# Nanobody variants against a HicB-like antitoxin

The target is a HicB-like antitoxin domain-containing protein from the Terrabacteria group.

Target sequence: MRYTVVIEKGETSYGAYVPDLPGCIAVGETLEEVKTLIAEAIEFHLEAILEDGLPIPQPTSIAHEVEVLN

Starting nanobody, numbered sequentially along the chain: EVQLVESGGGVVQPGRSLRLSCAASGFTVSDSFLHWVRQAPGKGLEWIGNIFPSGGTMYNPSLKSLVTISRDDSTNTLYLQMNSLRAEDTAIYYCAKLELGGAYYPGSRKGLYWGKGTLVTVSS

Here is the predicted structure of the unmutated complex.
């Protein structure tokens, strides 16, 4: 099972979020750090959902990149 | 230093609306990943929603139709608009900033700078 992660660059940091898991967010100084952090947030959130006896949200988001020529 | 100060809480009647404010200092709200979280009496933390540096927002699906998060970059202030308030919305409301090197998921407390909170009581 794979969740799409979107990474947004701020002025001083990178932020990551998960469209299909609202509230899973990580902030790091580097891209590699934020990738590690968001993976941890996903894991803990899914564990918490399971502990509450709730169904796991299914991944429905797909990231697509479009090349533009300027 | 990072500082978050919530205001706007109080006693309101069911069905009414209320806007909470979070005054930020020591950082720029437009560069930050900011959250609203609440805690009702006897319950755990409930994530309400967040706003990204881009201005985009995400919400707890159970609250999505009742709340709106916005910010005013010129006053460095975060807002939570709440509509159609119900008794179960009685809680302490916090704004929070995710620390650099932090990860957040709904229900967690770690990795955040927190305000002191503002109490909202919905009662007739």
């Amino acid at each position: 099972m794979r969740y799409t992660v979107v990474i947004e660059k701020g002025e001083t940091s990178y932020g990551a979020y998960v469209p299909d898991l609202p509230g899973c967010i990580a902030v790091g100084e580097t891209l590699e750090e934020v990738k590690t952090l968001i993976a941890e947030a996903i894991e803990f959130h899914l564990e918490a959902i399971l502990e509450d006896g709730l169904p796991i949200p299914q991944p429905t988001s797909i990231a697509h990149e479009v090349e533009v020529l300027n | 230093e990072v500082q978050l100060v919530e205001s706007g809480g109080g006693v309101v009647q069911p069905g009414r609306s209320l806007r909470l404010s979070c005054a930020a200092s020591g950082f720029t709200v437009s560069d930050s990943f900011l959250h609203w979280v609440r805690q009702a009496p006897g319950k755990g933390l409930e994530w309400i929603g967040n706003i990204f540096p881009s201005g985009g927002t995400m919400y707890n699906p159970s609250l999505k139709s009742l709340v709106t998060i916005s910010r005013d970059d010129s006053t460095n202030t975060l807002y939570l608009q709440m509509n159609s308030l119900r008794a179960e919305d009685t809680a302490i409301y916090y704004c929070a900033k995710l620390e650099l090197g932090g990860a957040y998921y709904p229900g967690s407390r770690k990795g955040l700078y927190w305000g002191k909170g503002t109490l909202v009581t919905v009662s007739s």

All structures and outcomes described here are computed predictions, and real binding may differ.

Trial 1. The Y104->R mutation in the binder's CDR3 is predicted to hurt binding. The tyrosine rests against target G23 and makes a backbone-to-backbone hydrogen bond with target I25, a strand residue. With arginine, the complex cannot be modelled reliably, so no new contacts are available to explain the loss.

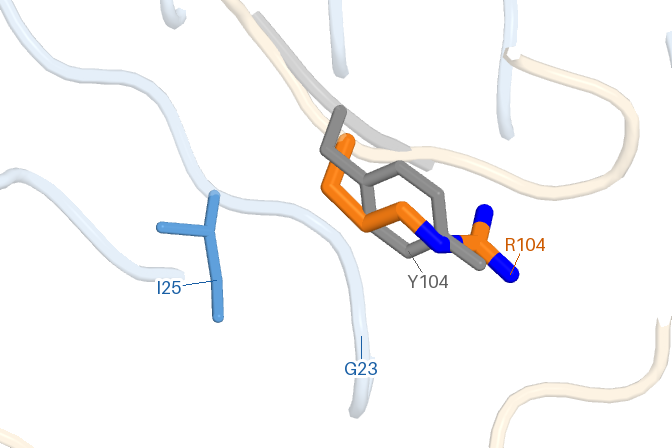
Y104->R beside target G23 and I25, with the old side chain gray, the new one orange and target residues blue. Each close-up shows one of several predicted models, with close polar atoms joined by dashes; the discussion ignores those that don't recur across predictions.

Trial 2. For G102->L in CDR3, the predicted verdict is neutral. Glycine and leucine make the same backbone hydrogen bond to target V27, and binder A103 gains a contact with target A26. The position appears to work through its main chain, and glycine stays.

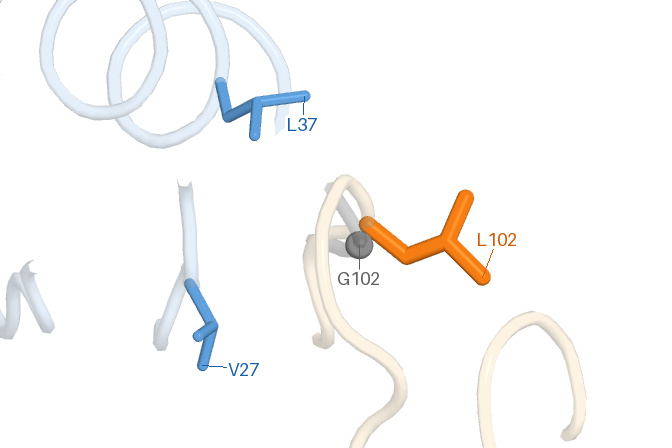
G102->L with target V27 and L37.

Trial 3. In the model, A103->P in CDR3 seems to hurt binding. Alanine touches L37 in the target's helix, whereas the proline variant has no dependable placement on the target. Proline may distort a stretch whose neighbours on both sides pair with the target's backbone. Alanine stays.

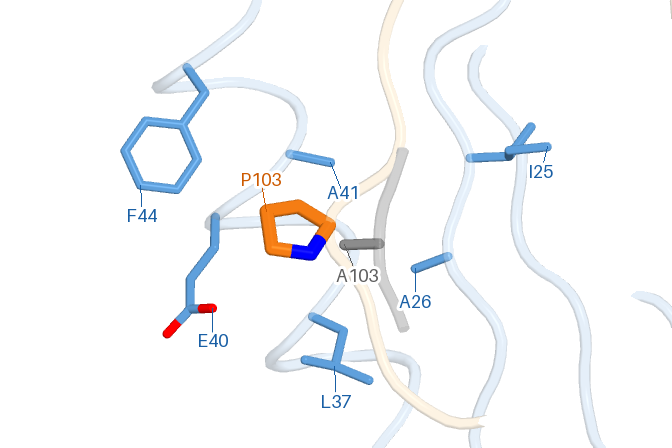
A103->P with target I25, A26, L37, E40, A41 and F44.

Trial 4. For the D31->K variant in CDR1, predicted binding remains about the same. Aspartate has no consistent partner, while lysine forms a salt bridge with target E11. Exposed charge pairs often gain little over their interactions with water, which may apply here. The mutation is not kept.

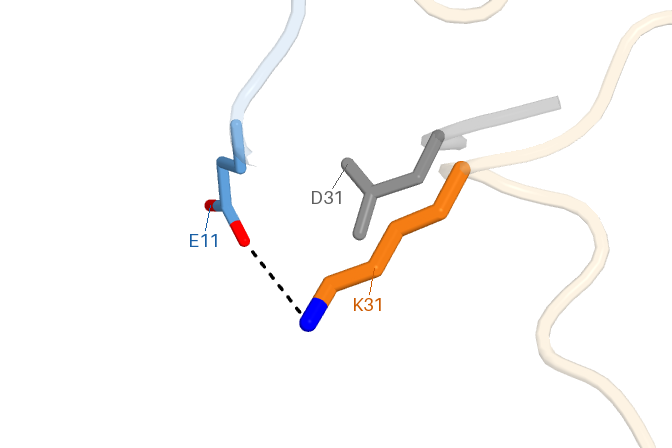
D31->K with target E11.

Trial 5. The P106->G mutation in CDR3 is expected to weaken binding. Proline lies against target G23 and H45, and glycine trades this packing for a backbone hydrogen bond to H45. Binder A103 also exchanges target L37 for A26, and added CDR1 contacts do not compensate. The ring probably supplies both surface and loop shape, and it stays.

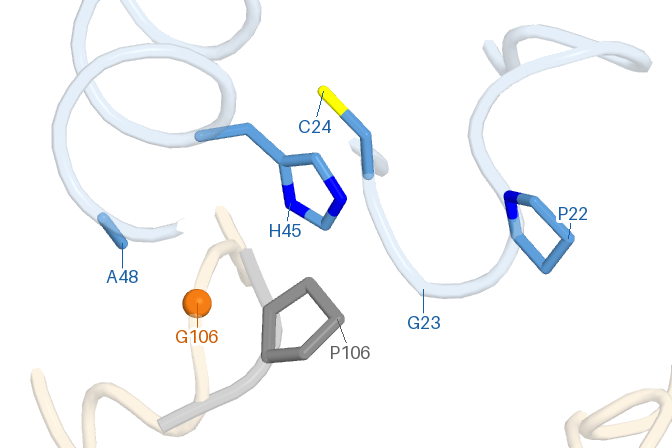
P106->G with target P22, G23, C24, H45 and A48.

Trial 6. For G56->N in CDR2, the predicted verdict is a gain. Glycine has no stable contact, and asparagine only grazes target E8, while binder M58 loses target P19. A polar amide is a reasonable neighbour for glutamate, but these contacts do not explain the improvement. This variant becomes the best design so far.

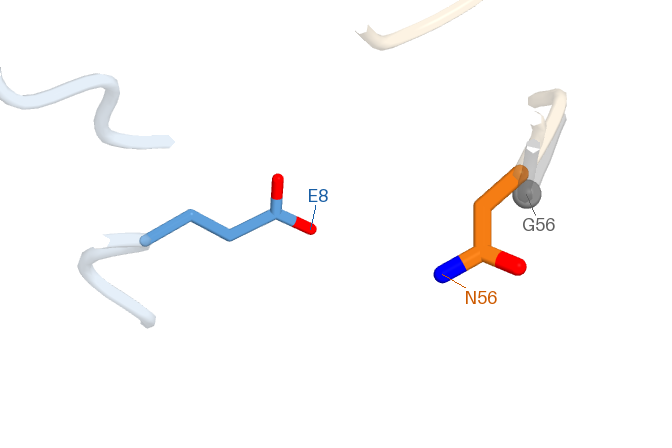
G56->N with target E8.

Trial 7. In the model, L100->Y in CDR3 seems to hurt binding severely. Leucine covers target V27, G28 and E29 at the end of a strand. Tyrosine instead lies against target S13 and hydrogen-bonds to T12. The larger ring apparently cannot use leucine's site, and its new partners seem a poor substitute. Leucine stays.

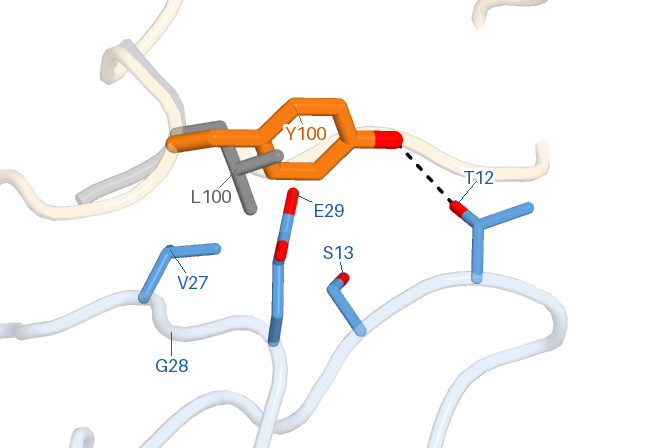
L100->Y with target T12, S13, V27, G28 and E29.

Trial 8. For the Y105->Q variant in CDR3, predicted binding deteriorates. Tyrosine meets F44 and H45 on the target's helix, but glutamine keeps only F44, and binder P106 loses target G23. New contacts from binder D31 to target E11 and T12 do not make up the difference. The two target rings probably favor an aromatic partner, and tyrosine stays.

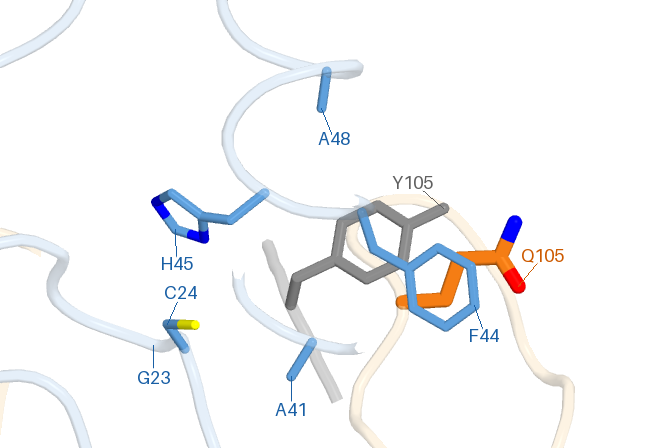
Y105->Q with target G23, C24, A41, F44, H45 and A48.

Trial 9. The F52->Y mutation in CDR2 is predicted to hurt binding. Both rings contact target Y17, and tyrosine also reaches target E8, with further packing gained elsewhere. The contacts do not account for the loss, although partly burying a hydroxyl could carry a cost. Phenylalanine stays.

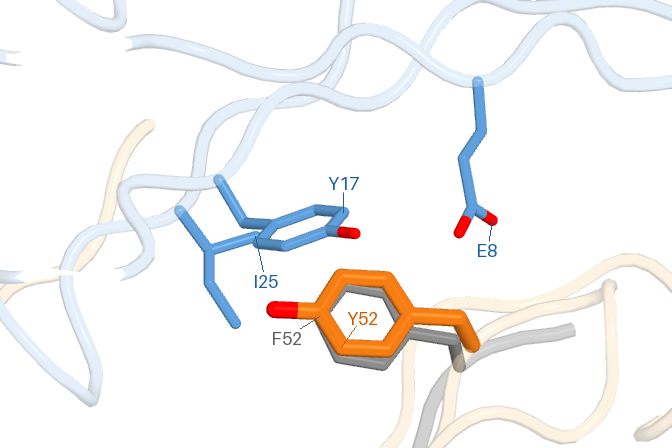
F52->Y with target E8, Y17 and I25.

Trial 10. For P106->L in CDR3, the predicted verdict is a loss. Leucine spreads over target H45, A48 and I49 and makes a backbone hydrogen bond to H45. As with glycine, however, the contact with target G23 disappears and binder A103 leaves target L37. That a smaller and a larger residue share these losses suggests that proline holds the loop in place, and it is retained.

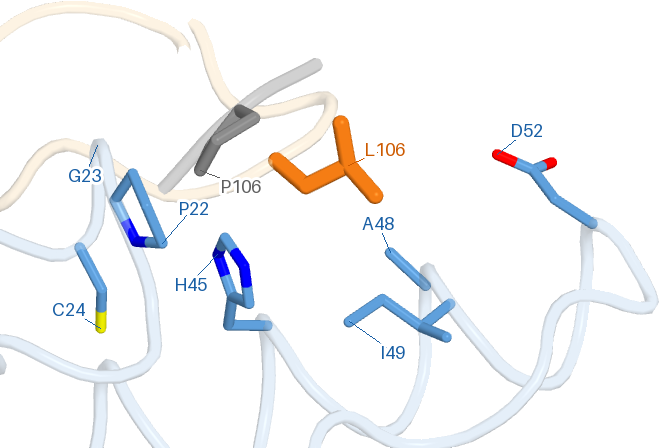
P106->L with target residues including G23, H45, A48 and I49.

Trial 11. In the model, N50->I in CDR2 seems neutral for binding. Either side chain sits against target I25, so the more hydrophobic residue finds no additional partner. Asparagine stays.

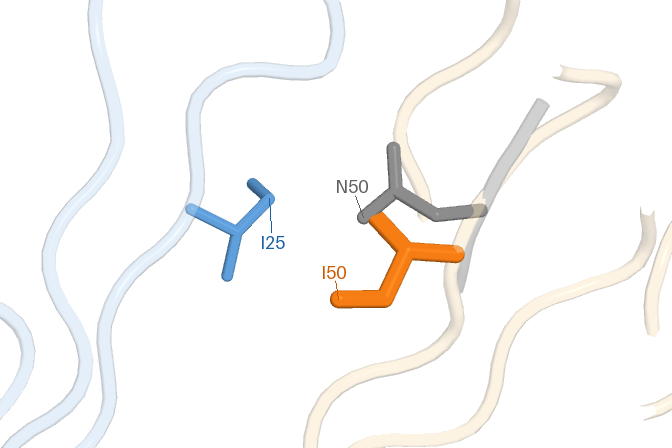
N50->I with target I25.

Trial 12. For the Y104->R variant, now made on the design carrying N56, predicted binding deteriorates sharply. Tyrosine again touches target G23 and pairs with the backbone of target I25, and arginine again yields no trustworthy complex. A flexible, charged side chain may suit this nonpolar patch poorly. Tyrosine stays.

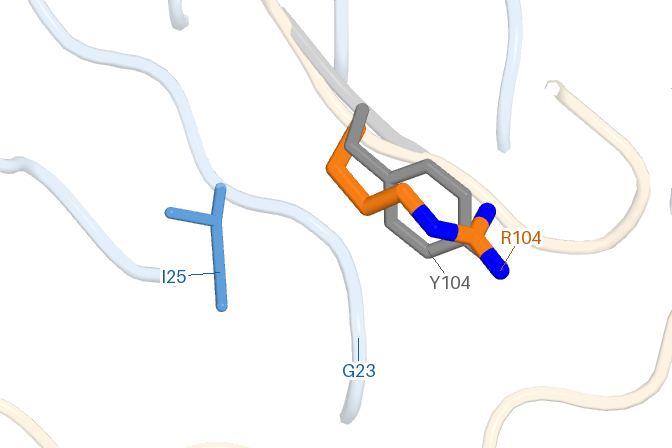
Y104->R with target G23 and I25.

Trial 13. The F33->T/Y59->I pair, in CDR1 and CDR2, is expected to hurt binding. Threonine keeps phenylalanine's contact with target V27 but loses G15, and isoleucine gives up tyrosine's faint contact with target P22. Binder M58 also loses target P22, although binder N56 gains a hydrogen bond to target E8. Reduced packing is a plausible cause, but neither mutation can be blamed alone. Neither is kept.

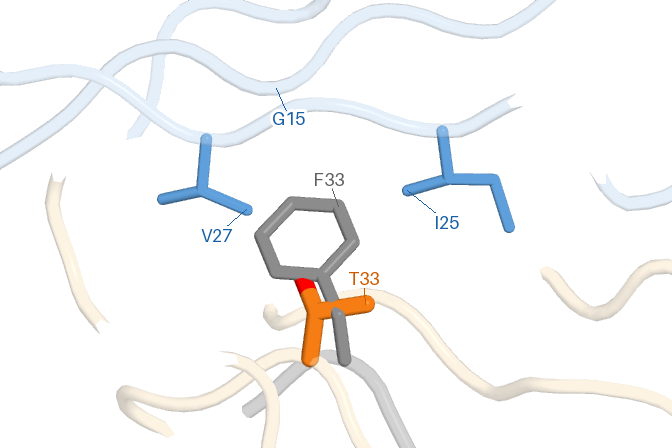
F33->T with target G15, I25 and V27.

Trial 14. For F33->Y in CDR1, the predicted verdict is a large gain. The ring still covers target G15 and V27, and the new hydroxyl hydrogen-bonds to target S13 and the backbone of G15. Binder F52 now reaches target G15, and binder N56 hydrogen-bonds to target E8. Glycine leaves the target's strand accessible, which probably suits a flat ring with a polar tip. With Y33 and N56, this becomes the best design so far.

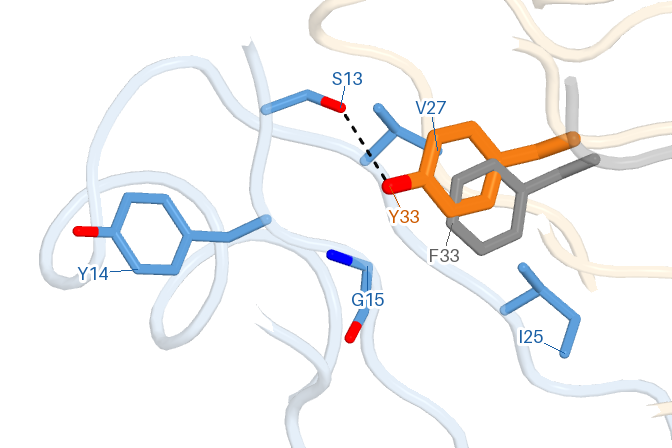
F33->Y with target S13, Y14, G15, I25 and V27.

Trial 15. In the model, Y104->V in CDR3 seems to weaken binding. The backbone hydrogen bond to target I25 survives, but the surrounding contacts shift. Binder L98 loses target I25 and A26, binder A103 trades target L37 for A26, and binder Y105 and P106 gain helix contacts. Tyrosine may therefore support the loop's arrangement, and it stays.

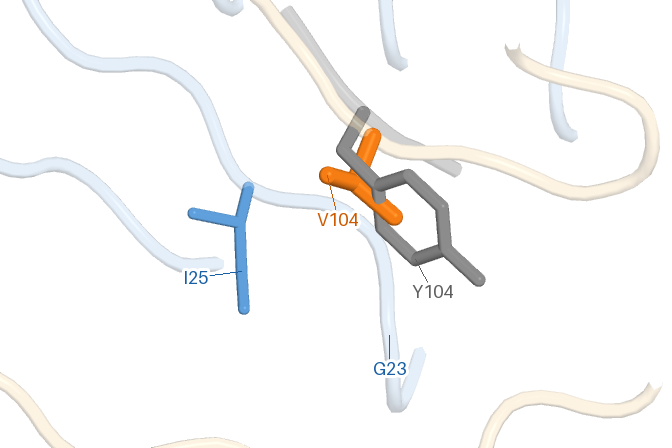
Y104->V with target G23 and I25.

Trial 16. For the M58->N/E99->I variant, in CDR2 and CDR3, predicted binding falls steeply. Methionine lies against target Y17 and I25, whereas asparagine only brushes Y17. Binder position 99 hardly meets target V27 in either form, and CDR3 loses contacts with target G23, L37 and H45. Losing methionine's nonpolar packing may contribute, but the trial does not separate the two mutations. Both are discarded.

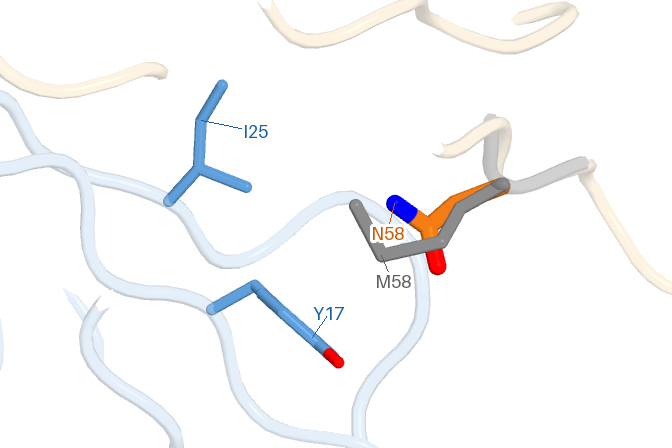
M58->N with target Y17 and I25.

Trial 17. The Y59->F/A103->F pair, in CDR2 and CDR3, is predicted to help binding. Binder position 59 skims target P22 before and after. At binder position 103, alanine touches only target L37, while phenylalanine spans strand residue A26 and helix residues L37, E40, A41 and F44. Filling this largely nonpolar space is a plausible explanation, although neither mutation is tested alone. Both are carried forward.

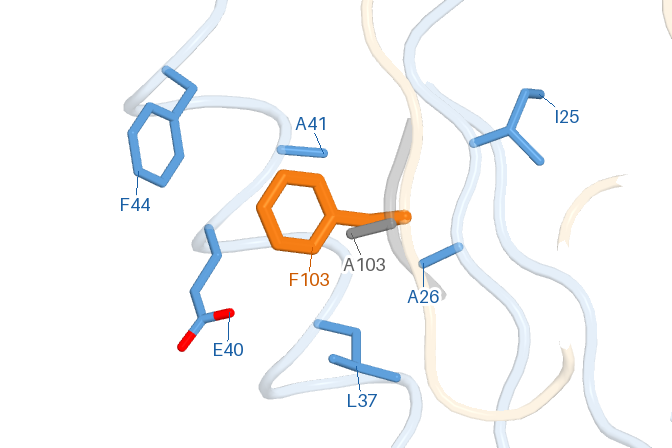
A103->F with target I25, A26, L37, E40, A41 and F44.

The best design overall carries F33->Y/G56->N/Y59->F/A103->F and is predicted to bind far better than the starting nanobody.

Final sequence: EVQLVESGGGVVQPGRSLRLSCAASGFTVSDSYLHWVRQAPGKGLEWIGNIFPSGNTMFNPSLKSLVTISRDDSTNTLYLQMNSLRAEDTAIYYCAKLELGGFYYPGSRKGLYWGKGTLVTVSS

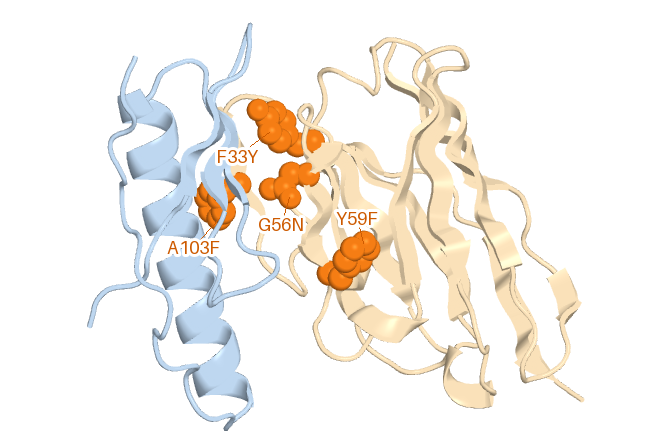
The final complex, with the target pale blue, the binder pale orange and side chains that differ from the start as orange spheres.

The predictions favor a binder whose CDR3 pairs with the target's strand and packs against the adjoining helix. Binder G101 and G102 make backbone hydrogen bonds to target V27, and binder Y104 makes one to target I25. Around them, the preferred design has leucines at 98 and 100 along the strand, tyrosine at 104, an aromatic ring at 105 against target F44 and H45, and proline at 106. Phenylalanine at binder 103, tested only together with F59, fits between strand and helix.

Outside CDR3, the predictions favor tyrosine at binder 33, where it combines packing with hydrogen bonds to target S13 and G15. Nonpolar binder residues F52 and M58 cover target Y17, while polar binder residues S54 and N56 engage target E8.

The binder mutations to avoid, by these predictions, are tyrosine at 52 or 100, proline at 103, arginine or valine at 104, glutamine at 105, glycine or leucine at 106, and the pairs F33->T/Y59->I and M58->N/E99->I. A new hydrogen bond appears to pay when the existing packing is preserved, and to be a poor trade when that packing is given up.